# Varying a minibinder against the DjlA N-terminal domain-containing protein from Hymenobacter

A methionine at the very start of the target chain stood out at this binding site: a flexible, nonpolar side chain in a loop, next to an otherwise largely helical surface. The target was a co-chaperone DjlA N-terminal domain-containing protein from Hymenobacter, possibly just one domain of it, and the binder was a helical minibinder of 76 residues. All structures and binding changes here were computed, and none was measured.

Target sequence: MLHSLDSVACRSDGYVTEAVDEAAATIWHQQFTLLLKYLQQHPESCLRERVVWGTSAHMSTADNRAQALATFRATALDSARRAGLSSTEMVFLQKILGEVNPARLD

Starting binder: SDAAERFMRAFDGLSPEQQRKFLKFLALFLLEFEENGGKIDREMFDEFWEIFRKNFPDDPEAQRLFEEFLKVLRSQ

Here is the predicted structure of the unmutated complex.
Amino acid sequence: MLHSLDSVACRSDGYVTEAVDEAAATIWHQQFTLLLKYLQQHPESCLRERVVWGTSAHMSTADNRAQALATFRATALDSARRAGLSSTEMVFLQKILGEVNPARLD
Amino acid sequence: SDAAERFMRAFDGLSPEQQRKFLKFLALFLLEFEENGGKIDREMFDEFWEIFRKNFPDDPEAQRLFEEFLKVLRSQ
Repeated sequence: MLHSLDSVACRSDGYVTEAVDEAAATIWHQQFTLLLKYLQQHPESCLRERVVWGTSAHMSTADNRAQALATFRATALDSARRAGLSSTEMVFLQKILGEVNPARLD
Repeated sequence: SDAAERFMRAFDGLSPEQQRKFLKFLALFLLEFEENGGKIDREMFDEFWEIFRKNFPDDPEAQRLFEEFLKVLRSQ
């Protein structure tokens, strides 16, 4: 189901990449479990990088970057716990959250 | 695979602006498709067809892309 979006992500350039980032962020926010499980099942997916870079870029404009990052991580972990994700899925999520860095684009 | 290739060719044929609008539409469609248990009932189709027509008025190439996307979903 995410295959079409992923195929676009793997081939996108600058104008389209921003829209892919927005699409990936929308799915992350509204269907978190769907995207996380897809990424775990598809280690070659280009959407992982789109989530990490897109989220990092969005936070880079925050008034308090450290607080924005802490809130993002806490929200994602709370969502994962409510969804009843396994220990393996939680470890995978923490790896992705660790890659998010608002200063990555400085 | 054949459906995925046709989807990508149709997508590549759109302008960058059309591509960006289609990706926003696609994200919303996929969210509803998942909430609907991987099925497209009449209510969902009518809803998204109205959204599509507002975003892509009189756009046969975008309509072709949407049709190719639906074929990709059915092939899964």

In the starting model, binder helix 1 lay against target S4, S7, V8, R11 and V16, with a salt bridge from binder D12 to target R11. Helix 2 ran from target Y15 past A19 and A23 to I27, Q31 and L34. Target M1 sat between binder helices 2 and 4.

A script chose the mutations, all in the binder. Each variant was built on and compared with the parent sequence, meaning the best design up to that point.

## 1. L30I

Mutant: L30I; predicted classification: affinity-enhancing. In helix 2, L30 had rested against target M1 alone. Isoleucine kept that contact and also reached target L2 and I27, while binder F11 lost touch with target V16. The two side chains are the same size, but isoleucine branches closer to the backbone, and that shape probably fitted this nonpolar patch better. L30I was carried forward.

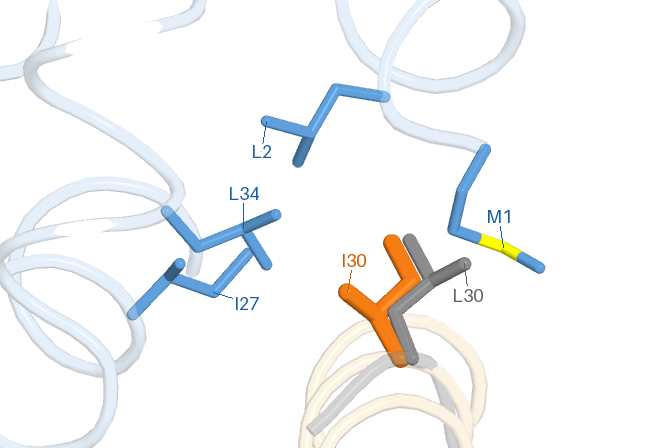
L30I with target M1, L2, I27 and L34, with the old side chain in gray, the new one in orange and target residues in blue. Each close-up shows one of several predicted models, with close polar atoms joined by dashes; the text goes by what most predictions agree on, which may be fewer bonds.

## 2. F29Q

F29Q was flagged as probably far looser than the parent sequence. F29, in helix 2, had made no persistent contact with the target, yet with glutamine there the binder could not be placed reliably. Lost contacts therefore did not explain the result. The aromatic ring may have supported the binder's own fold in a way that a polar amide could not. The mutation was dropped.

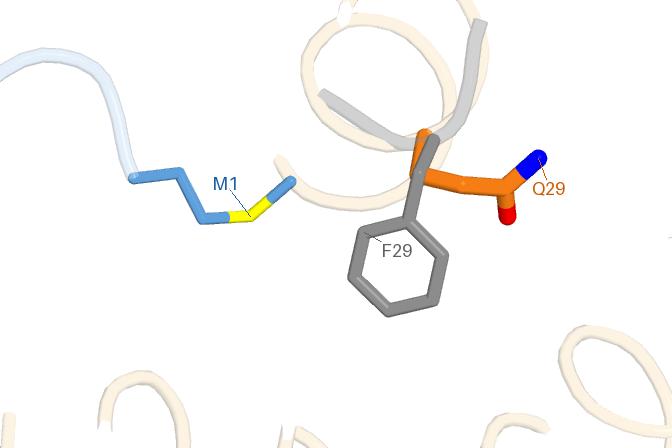
F29Q beside target M1.

## 3. M8A+E17F

Carrying M8A+E17F, the binder was predicted to bind worse than the parent sequence. M8, in helix 1, had spanned target S7, V8 and R11, whereas alanine reached only R11. Position 17, in helix 2, only grazed target Y15 as either glutamate or phenylalanine.

Elsewhere, binder F11 regained target V16, binder R20 formed a hydrogen bond to target Y15, and binder L23 met target V20, but these gains did not compensate. Reduced coverage at position 8 was a plausible cause, although the mutations were not tested separately. Neither was kept.

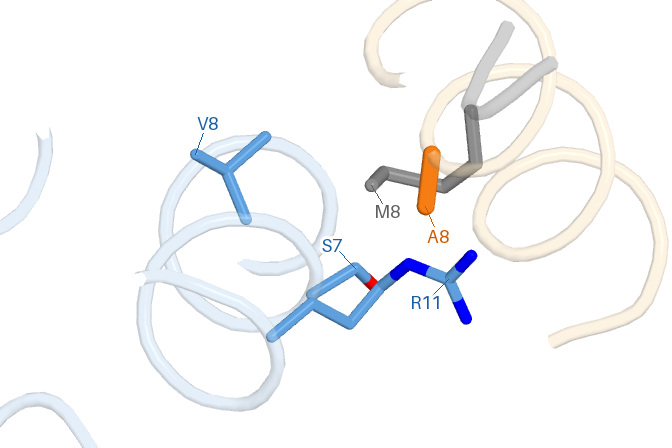
M8A with target S7, V8 and R11.

## 4. E32L

E32L was classified as affinity-reducing in the prediction. Neither glutamate nor leucine at this helix 2 position engaged the target consistently, and the one contact gained was between binder F29 and target M1. The contacts left the decline unexplained. Leucine may simply have added a nonpolar surface with nothing to cover it. E32 was retained.

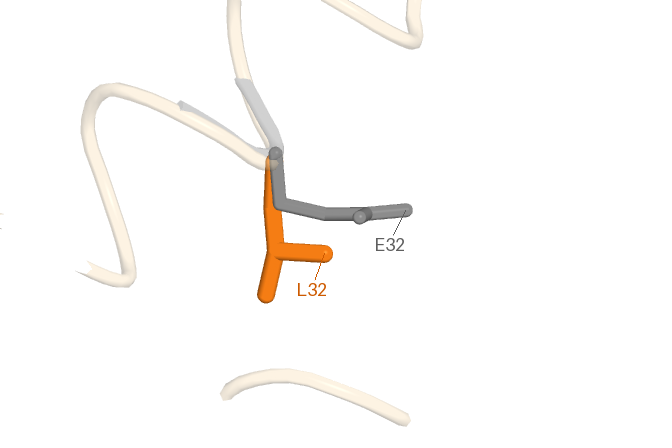
E32L, with no target residue near enough to be drawn.

## 5. R20I+I30L

R20I+I30L was flagged as likely to bind far more loosely than the parent sequence, and no dependable complex emerged. In helix 2, R20 had lain along target Y15 and A19, hydrogen-bonded to the Y15 backbone and formed a salt bridge with target E18. An isoleucine side chain can make neither polar interaction. I30L reversed the first mutation, removing the side chain that had reached target L2 and I27 as well as M1.

Because the starting design had tolerated L30, suspicion fell more on R20I, though the pair could not settle this. Both mutations were discarded.

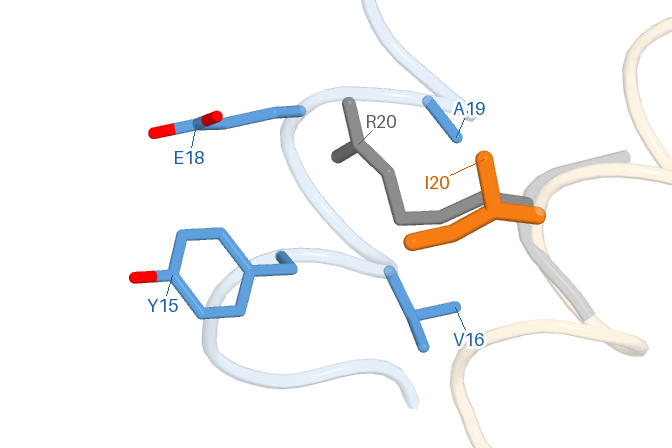
R20I with target Y15, V16, E18 and A19.

## 6. E34L

With E34L, the binder was expected to bind worse than the parent sequence. Near the end of helix 2, glutamate had touched target Q31 and L34, and leucine touched the same residues. Binder I30 also picked up target L5. A leucine facing a target leucine looked chemically reasonable, and the contacts gave no clear reason for the loss. Its branched bulk may have fitted awkwardly at this edge of the site. The parent sequence was unchanged.

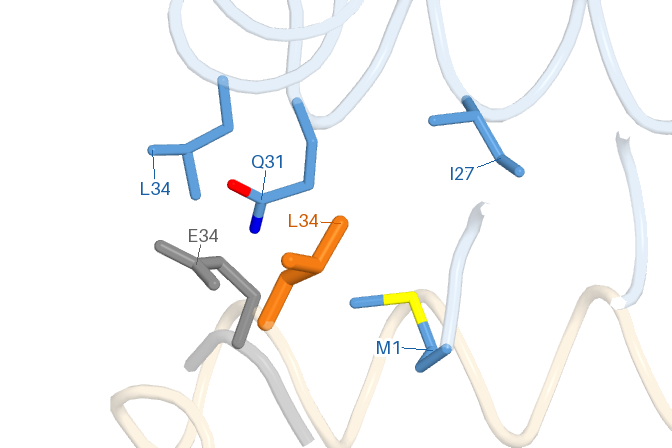
E34L with target M1, I27, Q31 and L34.

## 7. E34A

Mutant: E34A; computed classification: affinity-enhancing. Alanine stayed against target Q31 and gave up the glutamate's contact with target L34. Since leucine had fared worse here, removing the charge was not a sufficient explanation. More likely, a small, helix-favoring residue let this end of helix 2 settle without crowding. E34A joined L30I in the parent sequence.

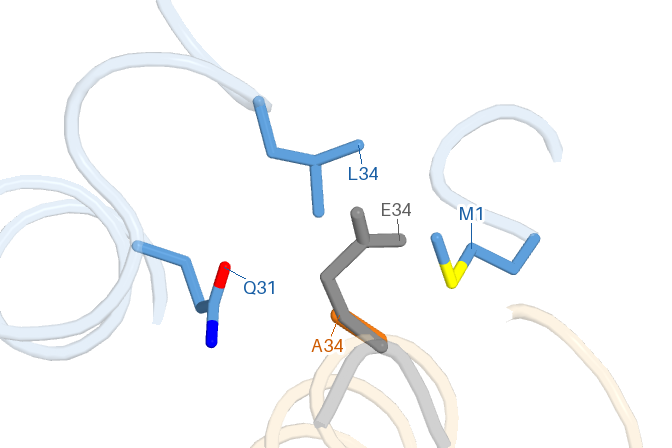
E34A with target M1, Q31 and L34.

## 8. E35N

E35N was flagged as probably indistinguishable from the parent sequence in binding. Glutamate at this helix 2 position had only brushed target Q31, and asparagine formed a hydrogen bond with it. A hydrogen bond at an exposed rim largely replaces bonds to water, which may be why it brought no clear benefit. E35N was not adopted.

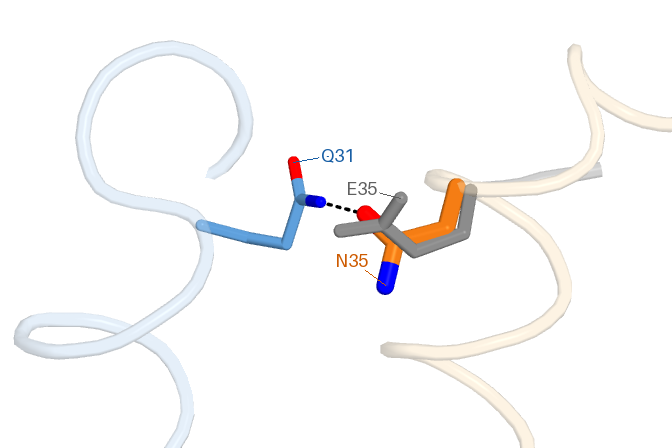
E35N beside target Q31.

## 9. P16K+R20A

Carrying P16K+R20A, the binder was predicted to bind much like the parent sequence. P16, at the start of helix 2, had leaned on target Y15. Lysine kept that contact, added target V16 and formed a salt bridge with target D13. Alanine at position 20 still touched Y15 but lost the arginine's backbone hydrogen bond, its salt bridge with target E18 and its contact with target A19. Binder L26 also lost contact with target L5.

Either the new salt bridge offset the old one or neither mattered much, and this pair could not distinguish the two readings. It was not carried forward.

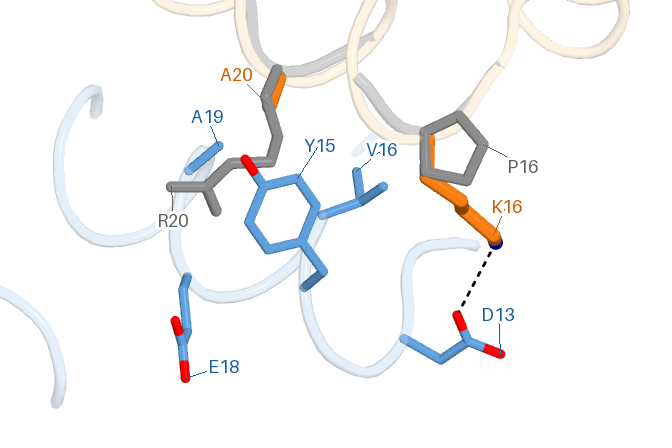
P16K+R20A with target D13, Y15, V16, E18 and A19.

## 10. F7M+R20I

F7M+R20I was classified as strongly affinity-reducing in the model. In helix 1, methionine touched target S4 just as F7 had. I20 kept only target A19, losing Y15 and E18. Binder P16 also came away from target Y15 and binder F69 from target S4, while binder F29 gained target M1.

Both variants containing R20I had now fallen steeply, whereas the one containing R20A had not. Isoleucine's branching near the backbone might therefore have been the problem, more than the lost polar bonds. R20I was never tested alone, however, and losing the F7 ring could have contributed. Neither mutation was kept.

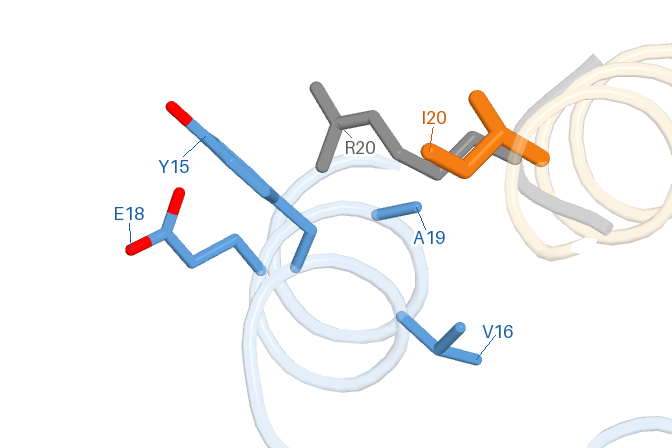
R20I with target Y15, V16, E18 and A19.

## 11. M8L+F48M

M8L+F48M was flagged as probably tighter than the parent sequence. L8 covered target S7, V8 and R11, as methionine had. Position 48, in helix 3, had no lasting target contact before or after, but binder F29 and F69 both gained contact with target M1.

Leucine may have offered a less flexible version of the same nonpolar surface, or M48 may have adjusted the binder's internal packing. Neither could be credited alone, and both entered the parent sequence.

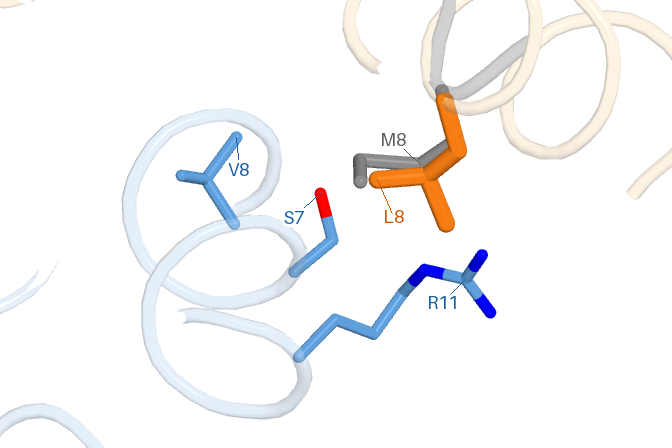
M8L with target S7, V8 and R11.

## 12. R20A

With R20A alone, the binder was expected to bind about as well as the parent sequence. Alanine made only glancing contact with target Y15 and A19, and the hydrogen bond to Y15 and salt bridge to target E18 were gone. This time no K16 was present to compensate, so the arginine's polar bonds apparently contributed little. That strengthened the inference that any harm from R20I came from isoleucine itself. With no gain from alanine, R20 stayed.

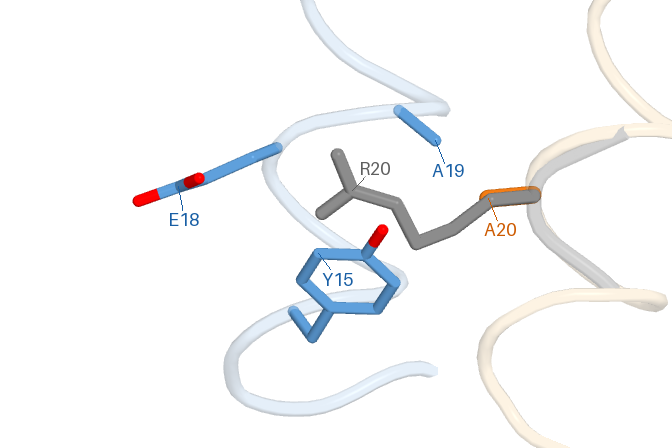
R20A with target Y15, E18 and A19.

## 13. L23R

Mutant: L23R; predicted classification: strongly affinity-reducing. L23, in the middle of helix 2, had nestled among target V8, A19 and V20. With arginine there, the prediction did not settle on a trustworthy binding arrangement. Burying a long, charged side chain among these small nonpolar residues would probably be costly in both space and lost hydration. L23 was retained.

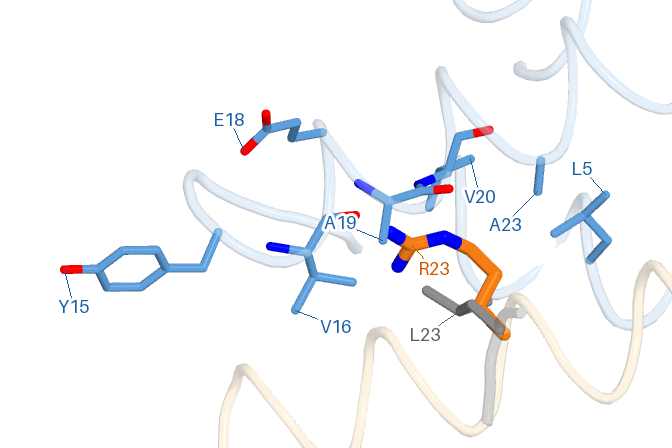
L23R, overlaid on the parent sequence's pose, with target L5, Y15, V16, E18, A19, V20 and A23.

## 14. F11K+A34P

F11K+A34P was flagged as probably much looser than the parent sequence, and its position on the target was uncertain. F11, in helix 1, had covered target V8 and V16, and lysine would bring a charge to that nonpolar spot. A34 had sat against target Q31, and proline, which lacks a backbone amide hydrogen, could distort helix 2 there. Either change might have been enough, and both were dropped.

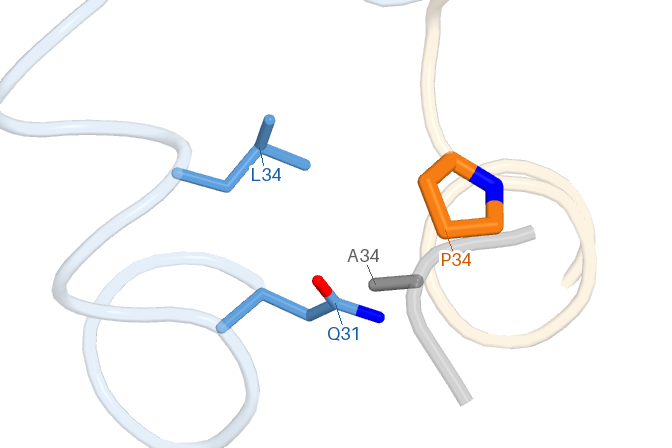
A34P with target Q31 and L34.

## 15. F7K+L26Y

Carrying F7K+L26Y, the binder was predicted to bind far worse than the parent sequence. K7 replaced the phenylalanine's contact with target S4 by a hydrogen bond. In helix 2, L26 had touched target L5. Tyrosine kept L5, added target M1 and S4, and hydrogen-bonded to the M1 backbone.

These local gains came with losses nearby: binder L8 left target V8, binder F11 left target V16, and binder I30 left target L5. The larger ring may have wedged the surfaces apart, or lysine may have disrupted the packing around position 7. The pair was discarded.

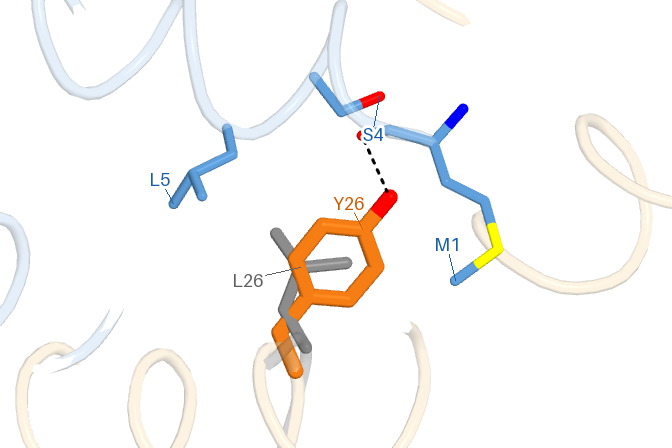
L26Y with target M1, S4 and L5.

## 16. L31I

L31I was classified as affinity-enhancing in the prediction. In helix 2, L31 had lain against target I27, Q30 and Q31. Isoleucine preserved those contacts and extended to target T26. As at position 30, a change of shape at constant size appeared to improve the fit, here against a target isoleucine and the carbon portions of its polar neighbors. L31I was kept.

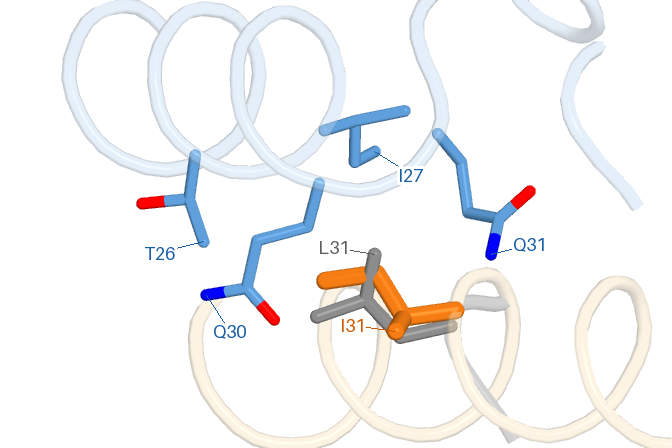
L31I with target T26, I27, Q30 and Q31.

## The final design

Variant 16 was the best design overall, combining M8L+L30I+L31I+E34A+F48M. It was predicted to bind far better than the starting design, and its interface was modelled with confidence.

Final binder: SDAAERFLRAFDGLSPEQQRKFLKFLALFIIEFAENGGKIDREMFDEMWEIFRKNFPDDPEAQRLFEEFLKVLRSQ

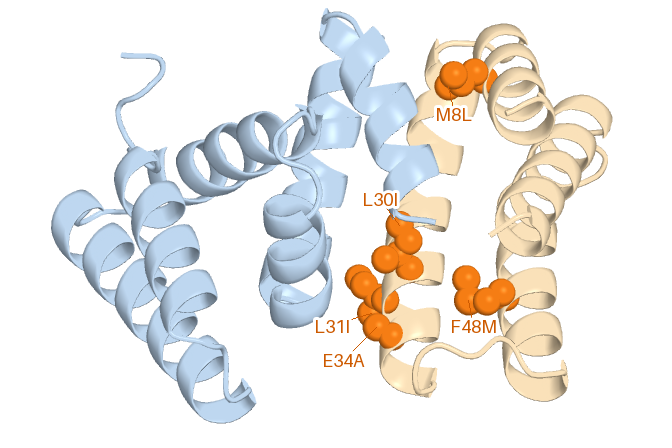
The whole final complex, with the target in pale blue, the binder in pale orange and the side chains that differ from the start as orange spheres.

## What the predictions favored against this target

The predictions favored a closely fitted, mostly nonpolar interface carried by binder helix 2. Position 23 suited leucine against target V8, A19 and V20. Position 30 preferred isoleucine to leucine against target M1, L2, L5 and I27, as did position 31 against target T26, I27, Q30 and Q31. Position 34 did best as a small alanine beside target Q31.

The best design also kept sizeable nonpolar residues at binder positions 7, 8, 11 and 26, covering target S4, L5, V8 and V16, although these positions were only varied in paired mutations. Binder F29, I30, F33, F69 and L73 surrounded target M1. Polar contacts at the rim seemed to matter less: R20 could become alanine, and a new hydrogen bond from position 35 made no clear difference. The salt bridge from binder D12 to target R11 went untested.

The predictions argued against a charge at binder position 23, a polar replacement for F29, and leucine at 32 or 34. With less certainty, because they came in pairs, they also disfavored lysine at 7 or 11, methionine at 7, alanine at 8, phenylalanine at 17, isoleucine at 20, tyrosine at 26 and proline at 34. Overall, modest changes of side-chain shape that preserved the nonpolar packing fared better than added bulk or extra hydrogen bonds.